Side-chain variation in a nanobody directed at a DUF1795 domain-containing protein

Target, a DUF1795 domain-containing protein from Bacteroidota: MKYFKSLVFCFLVIPAFTISAQIHQLKEISLFEDKLQIKVPIDFEVMTEELLKIKYPLSRRPTLAYSNEKGNINVAFNLTPSPANQELIETYKNTFVKTFKSFYPSAEWKDQGIRNVNGQNVGYLELITPAADTNIYNLIFFTNLNDKLLLCTFNCSEEILPEWKSTAAEIMNSLNVKK

Starting nanobody (VHH): QVQLQESGGGLVQAGGSLRLSCAASGRTDDIVRTGWYRQAPGKEREFVATIYSGGRIYYADSVKGRFTISRDNAKNTVYLQMNSLKPEDTAVYYCAAEAEVPEGDLYYLGMKIAYWGQGTQVTVSS

All structures and binding outcomes described here were predicted by computer, and none was measured. Numbering is sequential along each chain and follows no antibody scheme. Residues belong to the nanobody unless attributed to the target.

The site included a hydrophobic patch formed by target Phe96, Phe100, Phe103, Tyr104, Ile140 and Leu151, which CDR3 covered with Val101, Leu106, Leu109, Met111 and Ile113. A target loop containing Ala131, Ala132 and Asp133 met the nanobody's Arg33, Tyr37, Glu98, Ala114 and Trp116. Another target loop, bearing Pro57 and Leu58, lay against the nanobody's Val32 and Glu100. Each candidate was built from and compared with the reference, the best design up to that point, which was initially the starting nanobody.

1. The candidate combining Val32→Phe in CDR1 and Glu100→Leu in CDR3 was predicted to perform far worse against the target than the reference. Val32 had rested on target Pro57 and Leu58, and Glu100 on the same leucine. The candidate could not be placed reliably, so its contacts were unknown. The phenyl ring may have crowded the loop, or the loss of a polar side chain may have mattered, but the effects could not be separated. Neither mutation was kept.

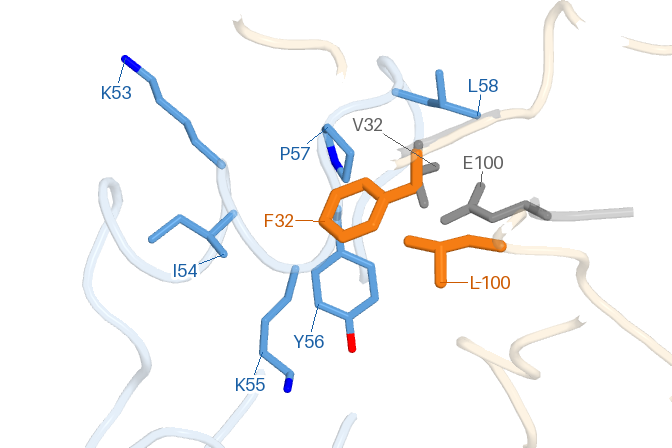
Val32→Phe and Glu100→Leu overlaid on the reference pose beside target Lys53 to Leu58, with old side chains in gray, new ones in orange and target residues in blue. The close-ups each come from a single predicted structure, whose polar contacts are dashed; some don't hold up in repeat predictions, and the text doesn't count them.

2. The nanobody bearing Asp29→Trp in CDR1 was expected to bind about as well as the reference. The aspartate had only grazed target Leu58, and the tryptophan made no persistent contact. A large aromatic surface apparently offered little at this peripheral position, and the reference stood.

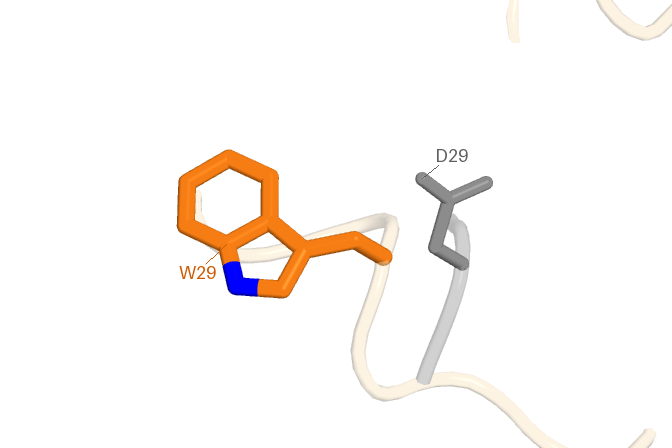
Asp29→Trp, with no target residue near enough to be shown.

3. Glu98→Phe was introduced in CDR3, and a large impairment of predicted binding followed. The glutamate had lain against target Ala132 and formed a hydrogen bond to its backbone. Phenylalanine has no group able to replace that bond and is also bulkier, so either property could have contributed. The candidate had no dependable binding pose and was discarded.

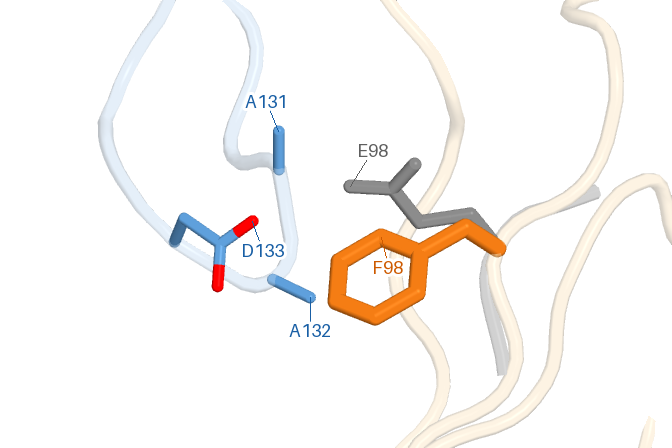
Glu98→Phe overlaid on the reference pose, with target Ala131, Ala132 and Asp133.

4. The Glu98→Val candidate performed far worse than the reference in the predictions and was also dropped. Its position on the target was uncertain. Valine is much smaller than phenylalanine but equally unable to bond to the backbone of target Ala132, which suggested that excess bulk alone did not explain the losses.

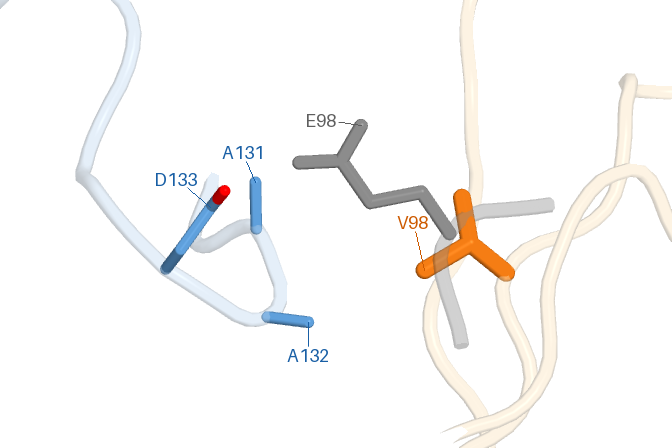
Glu98→Val beside target Ala131, Ala132 and Asp133.

5. With Glu100→Gln and Tyr108→Phe, both in CDR3, the nanobody was predicted to hold the target about as well as the reference. Glutamine stayed against target Leu58 despite lacking the charge. Phe108 retained the backbone hydrogen bond to target Asn78 and the packing against target Asn78 and Thr80, while touching target Arg60 in place of Pro81. These conservative mutations preserved most of the local contacts, but neither was carried forward.

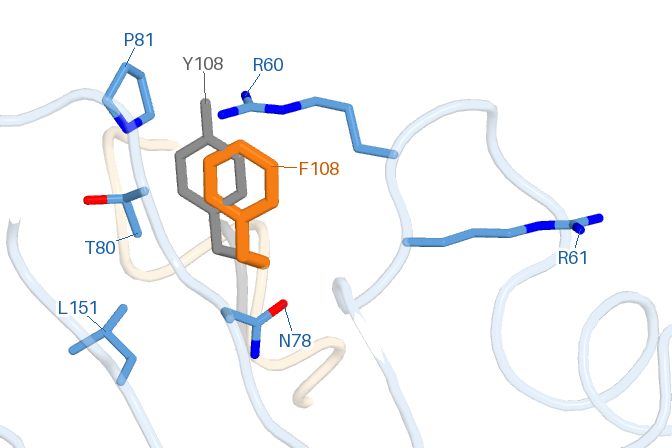
Tyr108→Phe among target residues including Arg60, Asn78, Thr80 and Pro81.

6. Tyr108→Phe was then made alone, with no net effect on computed binding. The ring lay against target Arg60 and Asn78 but no longer against target Thr80 and Pro81, and the backbone hydrogen bond persisted. Elsewhere, Asp105 gained a hydrogen bond to target Thr80, and the Met111 backbone gained one to target Tyr104. The hydroxyl of Tyr108 thus seemed dispensable, although the added bonds brought no overall advantage. The reference was unchanged.

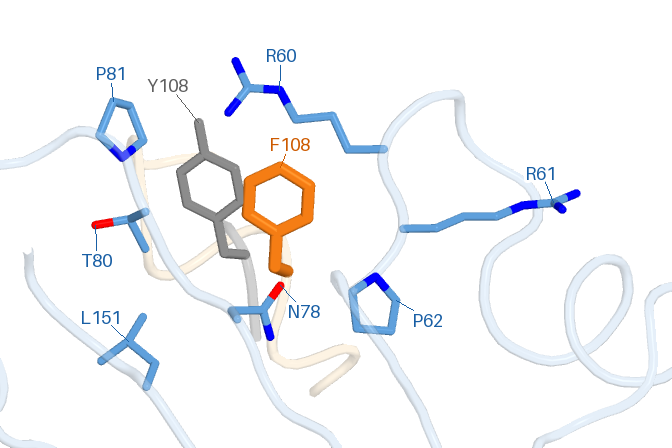
Tyr108→Phe with its target neighbours, including Arg60, Pro62, Asn78 and Thr80.

7. The candidate carrying Tyr108→Leu and Ile113→Phe in CDR3 was modelled as performing on par with the reference and was not adopted. Leu108 lost contact with target Pro81 but still met target Asn78 and Thr80. Its hydrogen bond to that asparagine survived, plausibly because a main-chain bond needs no aromatic ring. Phe113 rested on target Tyr104, as isoleucine had.

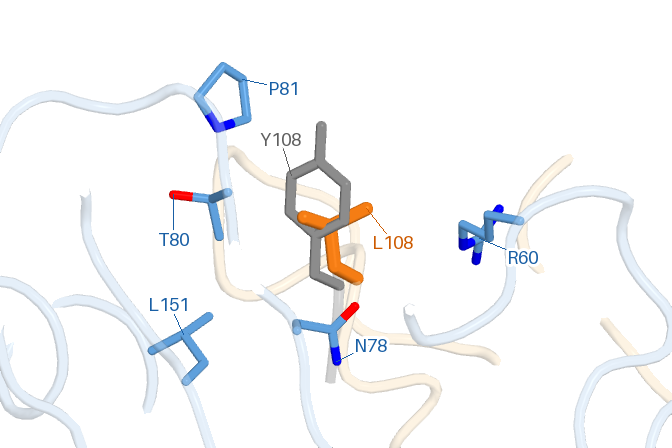
Tyr108→Leu beside target Arg60, Asn78, Thr80, Pro81 and Leu151.

8. The nanobody bearing Ile113→Met was predicted to bind about as well as the reference. The flexible methionine lay against target Phe103, whereas isoleucine had contacted the adjacent target Tyr104. Together with the previous candidate, this suggested that the aromatic surface accepted several hydrophobic shapes. Isoleucine was retained.

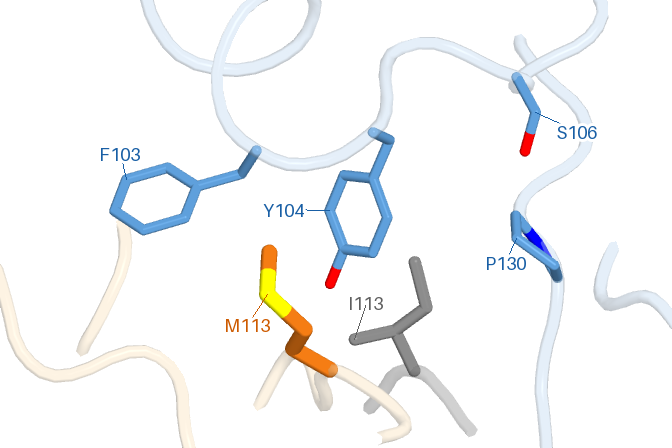
Ile113→Met near target Phe103, Tyr104, Ser106 and Pro130.

9. The mutation Glu98→Tyr severely impaired predicted binding and was rejected. No reliable complex emerged to compare with the reference. Tyrosine can form hydrogen bonds, but its neutral hydroxyl sits at the end of a rigid ring and probably could not reproduce the glutamate's bond to the backbone of target Ala132.

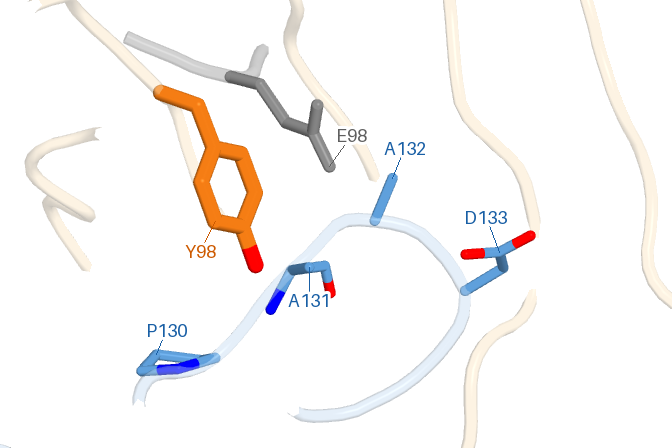
Glu98→Tyr beside the target loop from Pro130 to Asp133.

10. Against the target, the Glu98→Ile candidate was computed to perform far worse than the reference, which remained in place. Its binding arrangement was unresolved. Like valine, isoleucine is branched and nonpolar, and hydrophobic surface again seemed a poor substitute for the hydrogen bond to target Ala132.

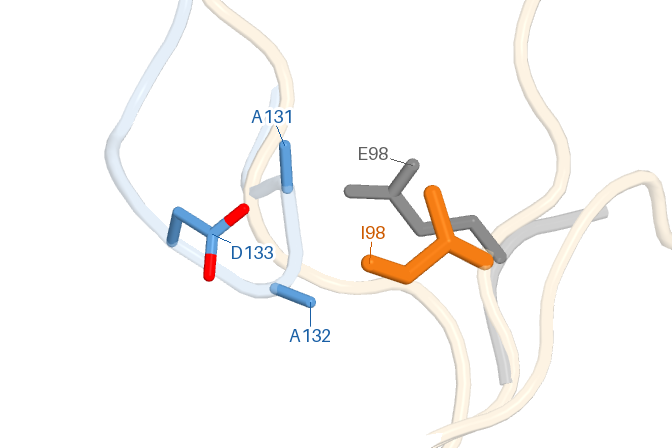
Glu98→Ile superimposed on the reference pose, with target Ala131 to Asp133.

11. The nanobody bearing Glu98→Ser was expected to bind far more weakly than the reference and was set aside. It too lacked a trustworthy pose. Serine is polar, but was probably too short to reach the backbone of target Ala132. Since aromatic, aliphatic and small polar replacements all fared badly, the position appeared to require glutamate's reach, its carboxylate, or both.

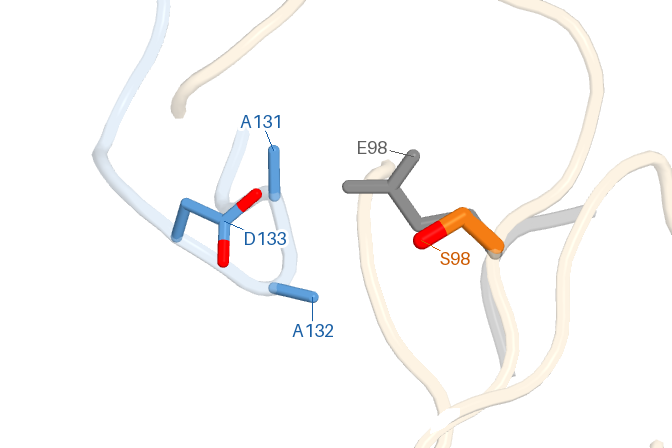
Glu98→Ser superimposed on the reference pose, with target Ala131 to Asp133.

12. Gly54→Val was introduced in CDR2, and predicted binding was enhanced. Glycine, which has no side chain, had made no lasting contact, whereas valine settled against target Pro57. The nonpolar face of a proline ring suits a small aliphatic partner, and this added packing was the likely source of the gain. The candidate became the reference.

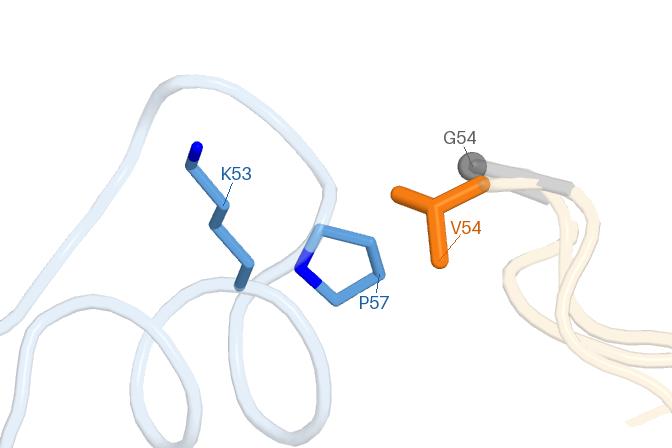
Gly54→Val beside target Lys53 and Pro57.

13. The candidate adding Ala114→Val in CDR3 performed better in the predictions than the Val54 reference. In that reference, alanine contacted only target Ala131, while valine spanned target Pro130, Ala131 and Ala132. Its additional methyl groups presumably filled space along this nonpolar stretch of loop. The new reference carried both Val54 and Val114.

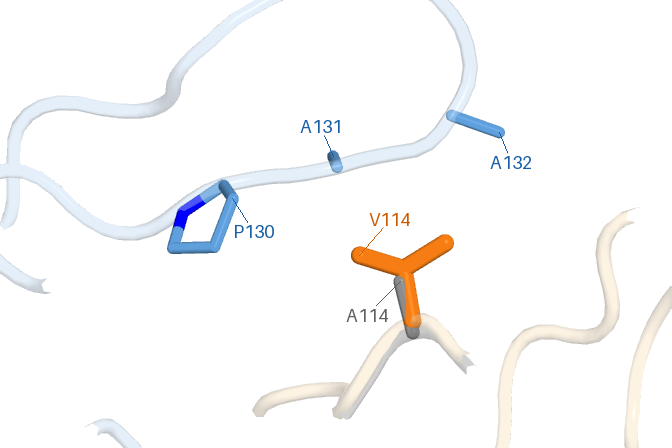
Ala114→Val beside target Pro130, Ala131 and Ala132.

14. With Glu100→Asp, the nanobody was predicted to bind about as well as the reference. The shorter side chain kept its charge but only brushed target Leu58, against which glutamate had packed, and Tyr108 lost its contact with target Pro81. Neither change carried an evident cost, suggesting that these contacts contributed little in this design. Glutamate was retained.

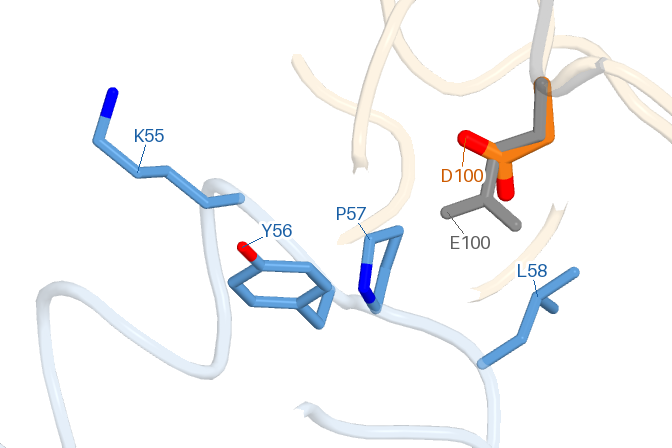
Glu100→Asp near target Lys55, Tyr56, Pro57 and Leu58.

15. Asp29→Tyr in CDR1 and Pro102→Val in CDR3 were made together, and computed binding improved. Tyr29 only skimmed target Leu58, as aspartate had. Pro102 had rested on target Phe103, whereas Val102 lay against target Leu58. Nearby, Glu100 gained contact with target Pro57 and a hydrogen bond to the backbone of target Leu58, and Glu103 came against target Phe103. In exchange, Leu109 lost contact with target Thr153, and Met111 with target Ile140. Removing the constrained proline may have allowed CDR3 to resettle, but neither mutation was tested alone, so the gain could be assigned only to the pair. Both were kept.

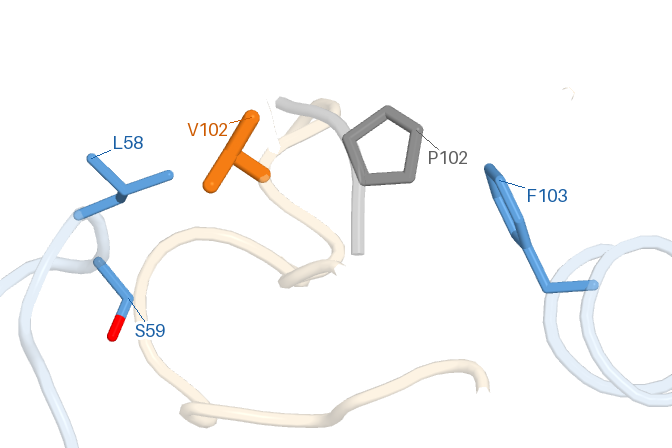
Pro102→Val with target Leu58, Ser59 and Phe103.

The best design overall was candidate 15, which carried Asp29→Tyr, Gly54→Val, Pro102→Val and Ala114→Val. It was predicted to bind far better than the starting nanobody, and its interface was modelled with confidence.

Final nanobody: QVQLQESGGGLVQAGGSLRLSCAASGRTYDIVRTGWYRQAPGKEREFVATIYSVGRIYYADSVKGRFTISRDNAKNTVYLQMNSLKPEDTAVYYCAAEAEVVEGDLYYLGMKIVYWGQGTQVTVSS

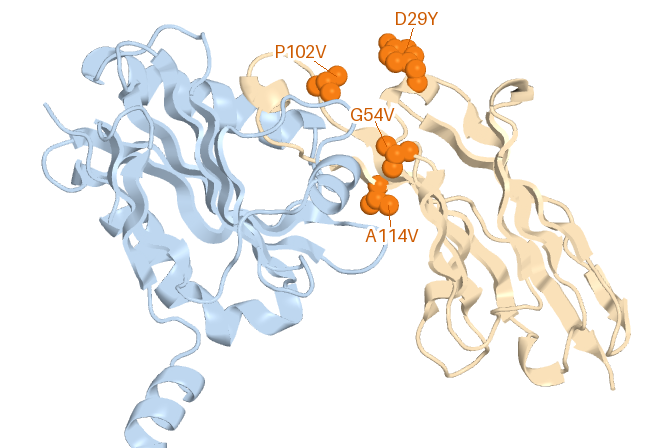
The whole final complex, with the target in pale blue, the nanobody in pale orange and the side chains that differ from the start as orange spheres.

Taken together, the predictions favoured a binder that combined specific polar contacts with compact hydrophobic packing. At the target loop from Pro130 to Asp133, they favoured glutamate at position 98, bonded to the target backbone, and valine over alanine at 114. Target Asp133 also formed a salt bridge with Arg33 and a hydrogen bond with Tyr37, while Val101, Leu106, Leu109 and Met111 covered the hydrophobic patch. Those residues were never varied, so their importance was inferred from contacts alone.

Around target Pro57 and Leu58, the predictions favoured valine at position 54, although its proline contact was not evident in the final model, and valine at 102 when paired with Tyr29. There was latitude at position 100 for glutamate, glutamine or aspartate, and at 108 and 113 for aromatic or aliphatic side chains. The changes to avoid were every tested replacement of Glu98 and the combination of phenylalanine at 32 with leucine at 100.